Nanobody designs against a Chitinophagaceae nucleotidyltransferase domain-containing protein

Target sequence: MDNRVAQIAKEYKTNLQQIYGNELAELVLFGSHARGDYHEESDIDFAIVLHSPDTRASAELIKTSPLSSRLSIKYGVAISSLPVALHKKQTSMLGVYREIRKDGITI

Starting nanobody, numbered sequentially along the chain: QVQLVESGGGLVRTGGSLRLSCAASGSSLGLLTVKWYRQAPGLQREWIATIYVSGSTKYASSVEGRFTGSRENEETVYLYLNNLEPEDTAVYYCEVLDFSTGENYWGQGTQVTVSS

All structures and outcomes described here were computed, and no affinity was measured.

The first design made the nanobody substitutions Y52W+F99Y. Y52, in CDR2, lay against target Q18, I19, Y20 and G21. F99, in CDR3, rested on target Q18, I19 and L67, and its backbone hydrogen-bonded to R70. The design scored far below the start, which remained the working design. No reliable binding pose emerged. Both substitutions enlarged rings already in contact with the target, so crowding was plausible at either site.

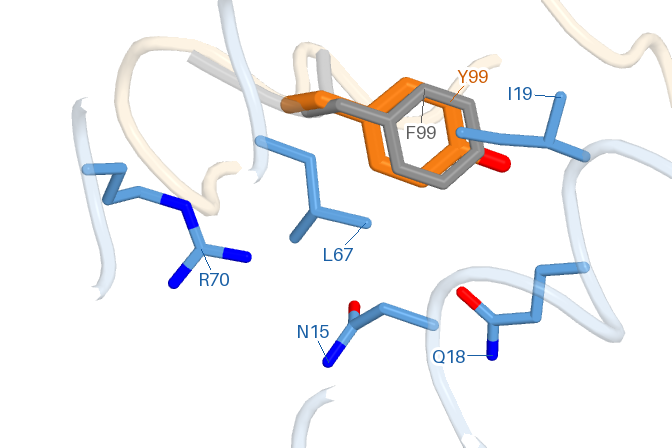
F99Y beside target N15, Q18, I19, L67 and R70, with the old side chain gray, the new one orange and the target's residues blue. These views use one predicted model apiece and draw its polar contacts as dashes; the description keeps to bonds found in a majority of the models.

Y52M+T101W replaced the same CDR2 tyrosine and a CDR3 threonine that only grazed target R70. Predicted affinity decreased sharply, and the nanobody could not be placed with confidence. Flexible methionine may have been a poor stand-in for a flat ring, or tryptophan too bulky for the edge of the interface.

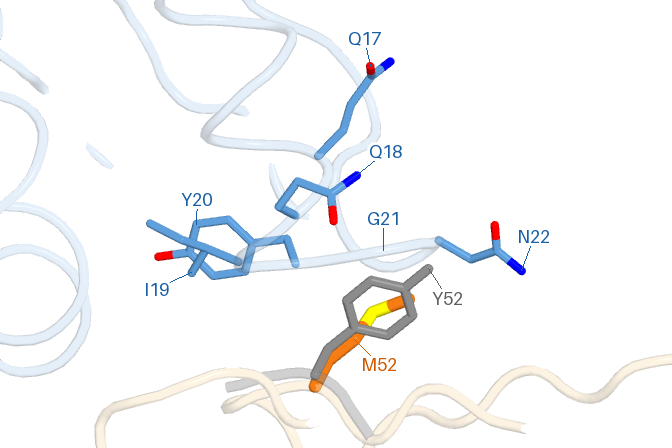
Y52M laid onto the earlier design's pose, near target Q17 through N22.

K35N+S54W altered two polar contacts. K35, in CDR1, hydrogen-bonded to target Q18. S54, in CDR2, touched target Y20 and E23, made a backbone-to-backbone hydrogen bond with I19 and also bonded to the backbone of Y20. This design scored far below the working design, and its pose was uncertain. Asparagine may have been too short to reach Q18, while tryptophan put a large ring where the two backbones approached closely.

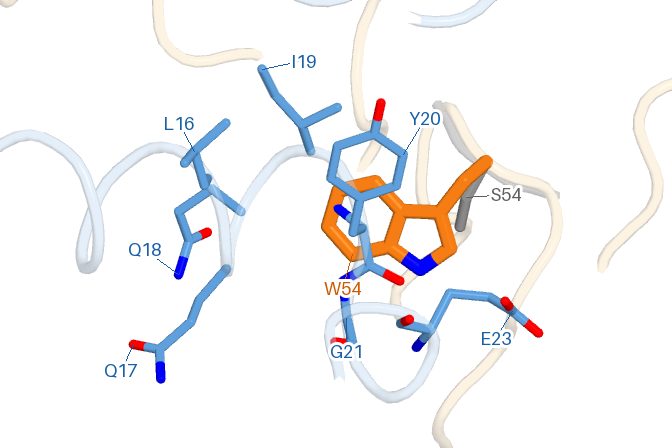
S54W laid onto the earlier design's pose, near target L16 through G21 and E23.

Y52S+S54R changed both the ring covering target Q18 through G21 and the serine bonded to target I19 and Y20. A large decrease in predicted affinity followed, with no dependable pose. Although arginine could in principle pair with target E23, the lost aromatic surface, the longer side chain at 54 or both may have outweighed any attraction.

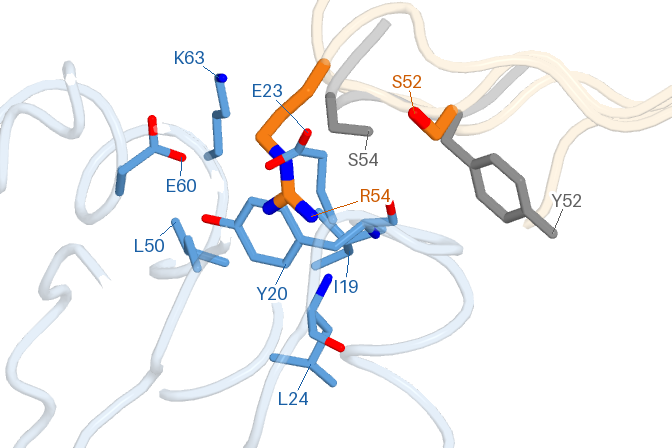
Y52S+S54R laid onto the earlier design's pose, with target I19, Y20, E23, L24, L50, E60 and K63.

G30Y put an aromatic side chain on a CDR1 glycine that had no lasting contact with the target. It scored above the start and became the working design. The tyrosine made no lasting contact either, so the interface did not explain the gain. Replacing glycine may have limited the loop's flexibility.

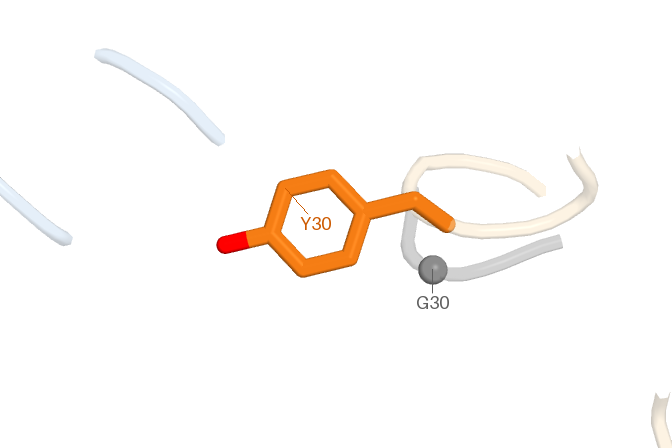
G30Y, with no target residue close enough to be drawn.

L97Y+S100E changed two CDR3 residues, L97 lying against target Q18 and S100 against target P66. Predicted affinity decreased steeply from that of the G30Y design, and no convincing complex was modelled. Tyrosine may have crowded Q18, and glutamate may have been poorly accommodated beside the nonpolar proline ring, despite the positive charge of target R70 nearby.

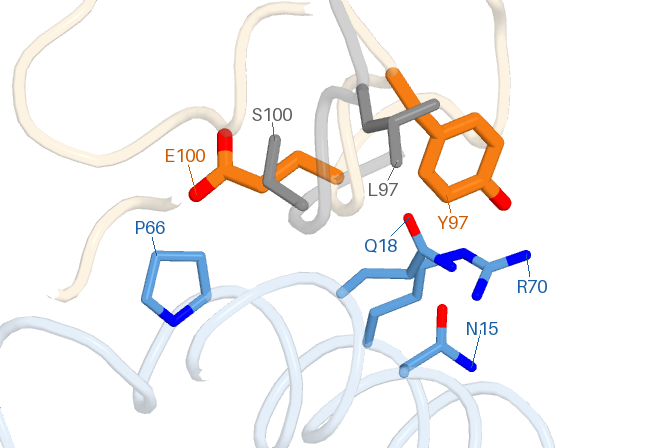
L97Y+S100E with target N15, Q18, P66 and R70.

F99Y+G102Q added a hydroxyl to the ring on target Q18, I19 and L67, and gave a side chain to a CDR3 glycine that brushed target R70. The pair scored far below the working design and had no trustworthy pose. Burying a hydroxyl against isoleucine and leucine can be costly, although the loop might also have needed glycine's backbone freedom.

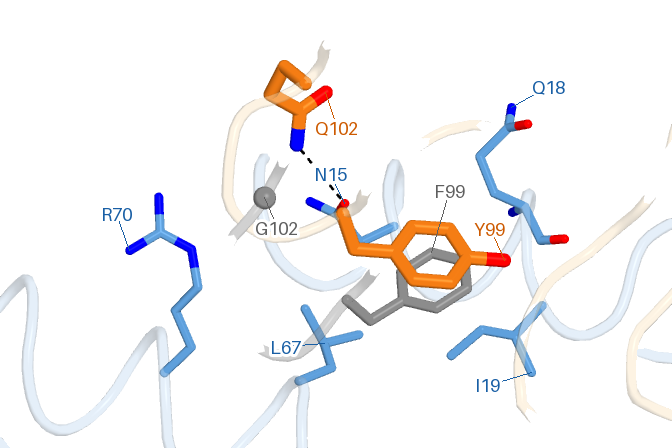
F99Y+G102Q with target N15, Q18, I19, L67 and R70.

F99Y+G102N revisited those positions, with a shorter amide replacing the glycine near target R70. Predicted affinity again decreased greatly, and the pose was unresolved. Asparagine adopts glycine-like backbone angles more readily than most residues, so its failure to help cast some suspicion on the tyrosine, without isolating it.

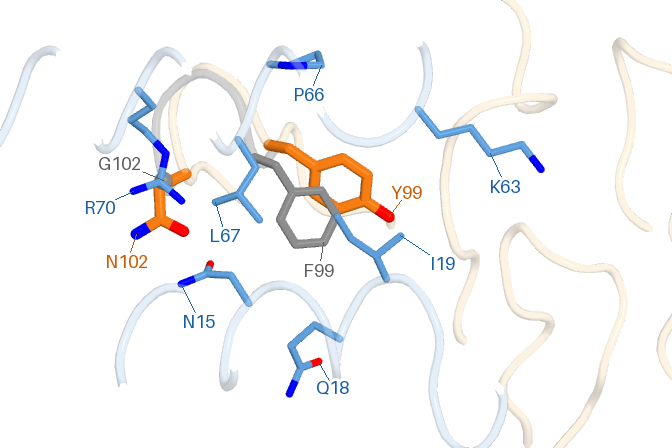
F99Y+G102N with target N15, Q18, I19, K63, P66, L67 and R70.

V53F+S54T changed the neighboring CDR2 residues whose backbones both hydrogen-bonded to the backbone of target I19. V53 also nestled against target I19 and K63, and S54 against Y20. The result scored far below the working design, with no settled placement on the target. Backbone hydrogen bonds need a close approach, which a phenyl ring or even threonine's extra methyl could have obstructed.

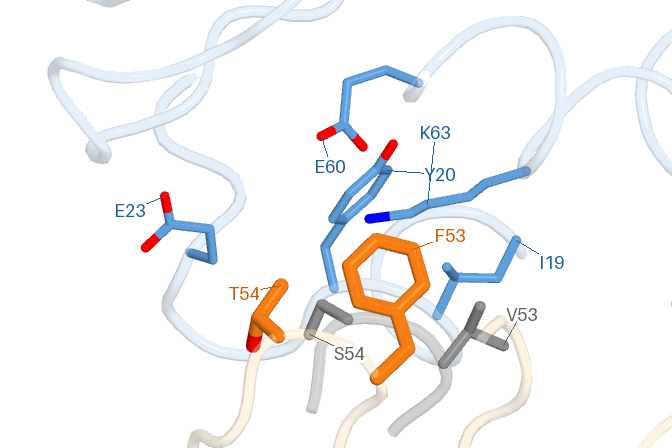
V53F+S54T with target I19, Y20, E23, E60 and K63.

S54W+G102D replaced the serine bonded to target I19 and Y20 and the glycine at the fringe of target R70. The decrease in predicted affinity was large, and no reliable pose showed whether aspartate could reach the arginine. Tryptophan at 54 had now fared badly with different partners, consistent with a shortage of room there.

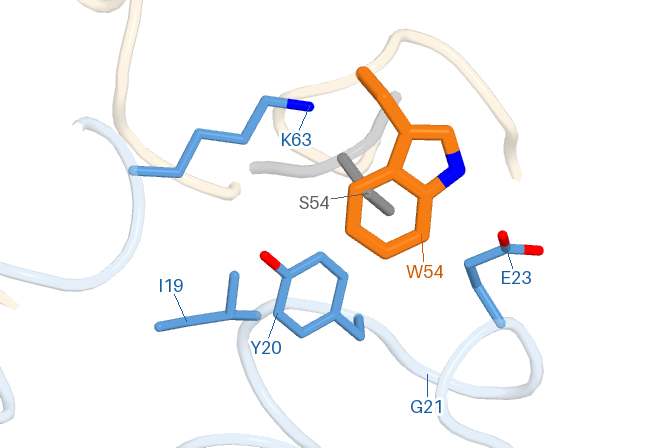
S54W with target I19, Y20, G21, E23 and K63.

L97P+N104S exchanged the leucine against target Q18 and a CDR3 asparagine with no persistent target contact. It scored far below the working design and lacked a credible pose. Proline removes a backbone hydrogen-bond donor and could have distorted the strand leading into CDR3. That seemed the likelier cause, though N104S was not tested separately.

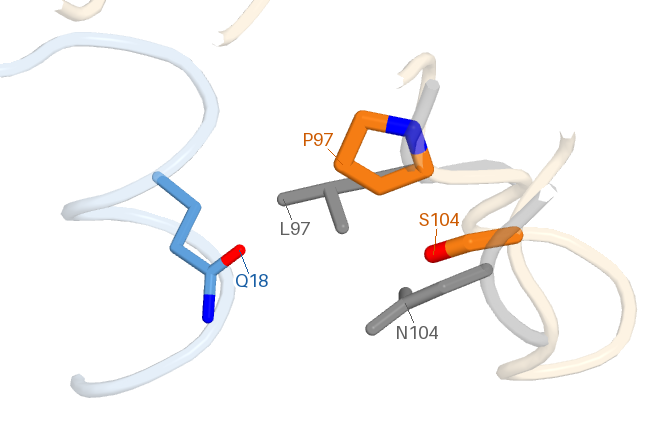
L97P+N104S with target Q18.

S54D+G102I placed an acid at the serine beside target I19 and Y20, and a branched hydrophobic residue at the glycine near target R70. Predicted affinity decreased heavily, leaving the binding mode undefined. Aspartate could have been repelled by target E23 or by nearby backbone carbonyls, and isoleucine could have strained the CDR3 turn.

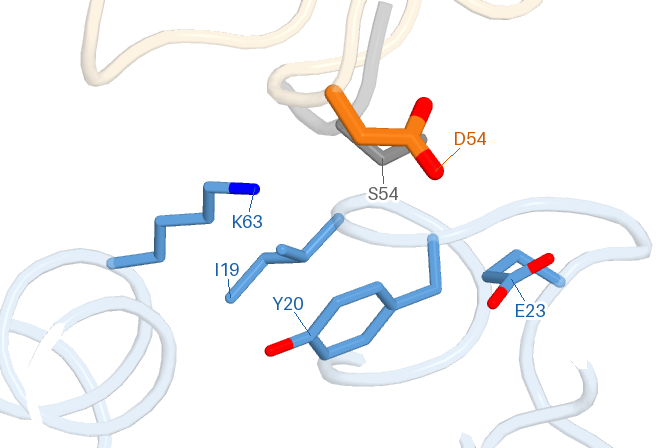
S54D laid onto the earlier design's pose, with target I19, Y20, E23 and K63.

L31I+F99Y combined an isomer swap at the CDR1 leucine touching target K63 with the added hydroxyl near target I19 and L67. This design scored far below the working design, again without a dependable pose. F99Y had now accompanied large losses with four different partners. That suggested the hydroxyl was unwelcome, although isoleucine's branching could also have disturbed CDR1.

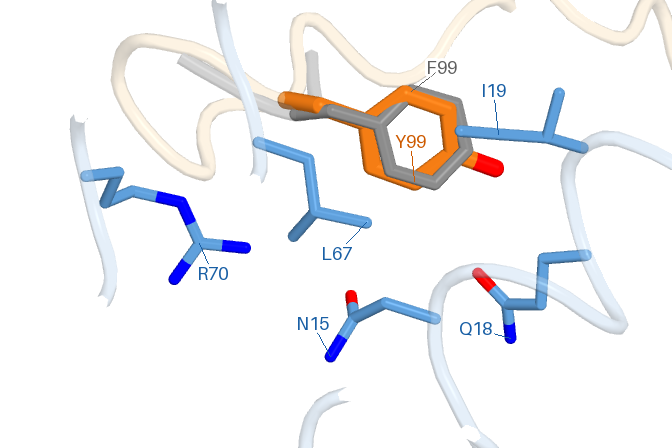
F99Y with target N15, Q18, I19, L67 and R70.

Y30S+K58D changed a CDR1 and a CDR2 position, neither in steady contact with the target. Predicted affinity increased, and this became the working design. S30 stayed clear of the target, D58 lightly touched target N22, and nanobody S56 lost its hydrogen bond to the backbone of target Y20. These contacts did not account for the gain, which could have come from either substitution. Evidently neither the ring at 30 nor the S56 bond was indispensable.

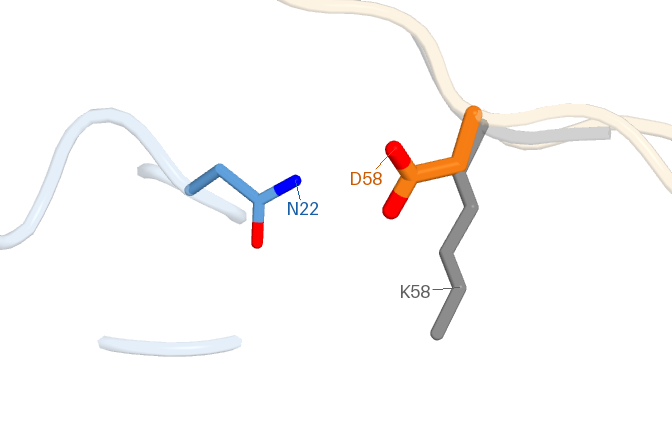
K58D with target N22.

T101W, on its own, enlarged the CDR3 threonine that skimmed target R70. It scored far below the Y30S+K58D design, and the nanobody no longer had a well-defined pose. Tryptophan can stack on arginine, but here its bulk probably disturbed the loop or its approach to the target. This substitution could therefore have been enough to explain the earlier Y52M+T101W loss.

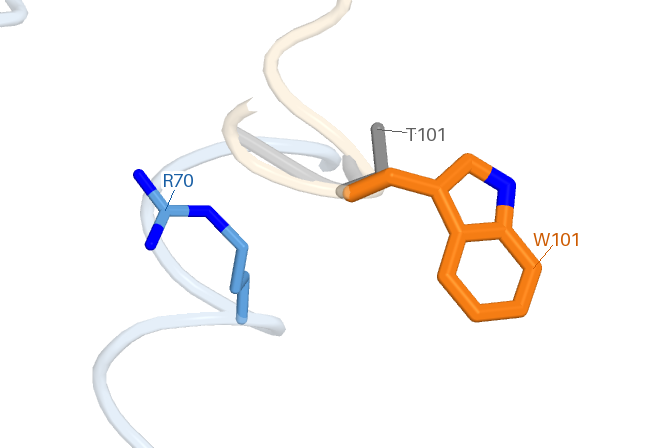
T101W with target R70.

L32M+S100A replaced a CDR1 leucine without regular target contact and the serine resting on target P66. Predicted affinity increased substantially, and both substitutions were carried into the working design. M32 made no steady contact, and A100 only brushed target P66 and R70, so added contact was not an evident cause. Removing a hydroxyl beside proline may have eased burial, or methionine may have supported the loops better from within. Their contributions could not be separated.

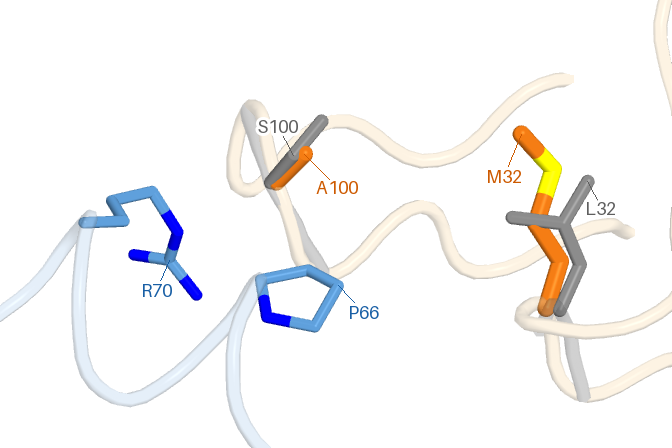
L32M+S100A with target P66 and R70.

S28L+S56R changed a CDR1 serine with no stable target contact and a CDR2 serine that lightly touched target Y20 and E23. The design scored far below the L32M+S100A working design. L28 remained out of contact, while R56 settled against target N22 with no salt bridge to E23. The new contact did not explain the loss; arginine may have fitted poorly along this target loop, or leucine may have altered CDR1.

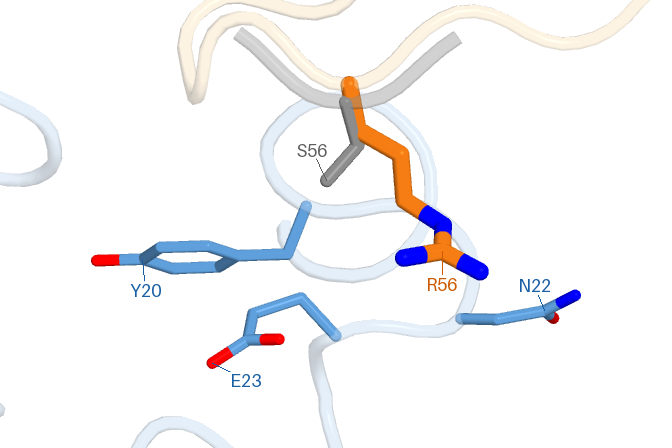
S28L+S56R with target Y20, N22 and E23.

F99P removed the ring that covered target Q18, I19 and L67, at the position whose backbone bonded to target R70. Predicted affinity decreased by a wide margin. P99 kept the R70 bond but lay against target P66 instead, and nanobody S56 regained its bond to the backbone of target Y20. Those hydrogen bonds did not compensate, suggesting that the phenyl ring's packing was a major contribution, though proline's backbone constraint may also have mattered.

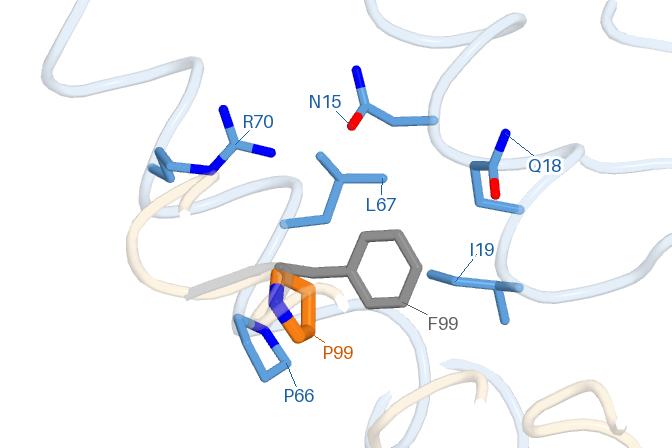
F99P with target N15, Q18, I19, P66, L67 and R70.

Y52A cut the tyrosine spanning target Q18 through G21 back to a methyl group. It scored below the working design, which was retained. A52 only skimmed the same residues, while nanobody F99 gained contact with target N15. The pose survived, so the ring appeared to add useful packing without being essential. By inference, the larger loss with Y52S+S54R may have owed much to the arginine.

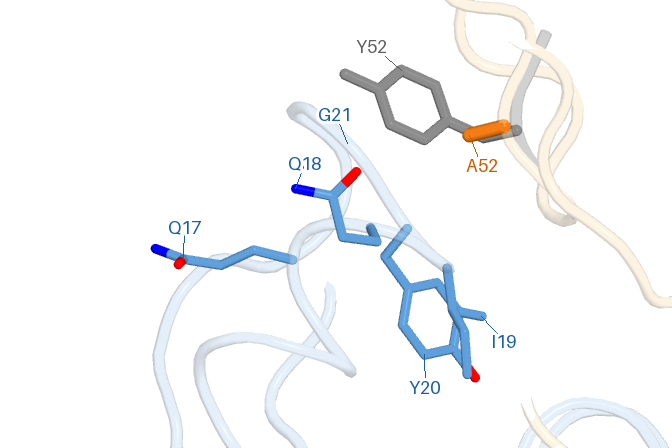
Y52A with target Q17 through G21.

The best design overall was the one produced by L32M+S100A, carrying G30S+L32M+K58D+S100A relative to the start. It scored far above the starting nanobody and had a confidently predicted interface.

Final sequence: QVQLVESGGGLVRTGGSLRLSCAASGSSLSLMTVKWYRQAPGLQREWIATIYVSGSTDYASSVEGRFTGSRENEETVYLYLNNLEPEDTAVYYCEVLDFATGENYWGQGTQVTVSS

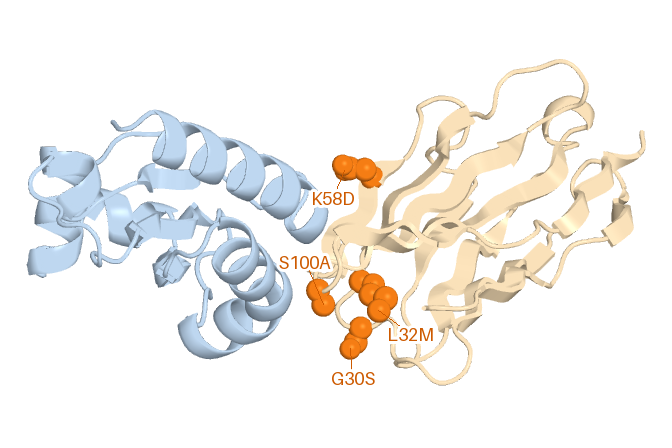
The whole final complex, with the target pale blue, the nanobody pale orange and the side chains that differ from the start as orange spheres.

The predictions favored a binder that gripped the helix end at target Q18 through Y20 and reached across to the helical face bearing K63, L67 and R70. Target Q18 was held by hydrogen bonds, from nanobody K35 and, at its backbone, from T33, with L97 packed alongside. Nanobody V53 and S54 bonded backbone to backbone with target I19, an arrangement that appeared to need compact side chains. An aromatic ring at nanobody 52 covered target Q18 through G21, and a nonpolar phenylalanine at 99 covered target Q18, I19 and L67 while its backbone bonded to R70. Every gain left these residues in place and came from substitutions at or beyond the rim, including the pair that put alanine at 100.

The clearest things to avoid, each tested alone, were proline at nanobody 99, tryptophan at 101 and, less severely, alanine at 52. Tyrosine at 99, larger or charged residues at 54 and replacements of G102 lost repeatedly, but always in pairs, as did the less explored changes at 31, 35, 53, 56 and 97. The predictions favored keeping the central contacts intact and the residues facing target P66 and R70 at nanobody 100 through 102 small.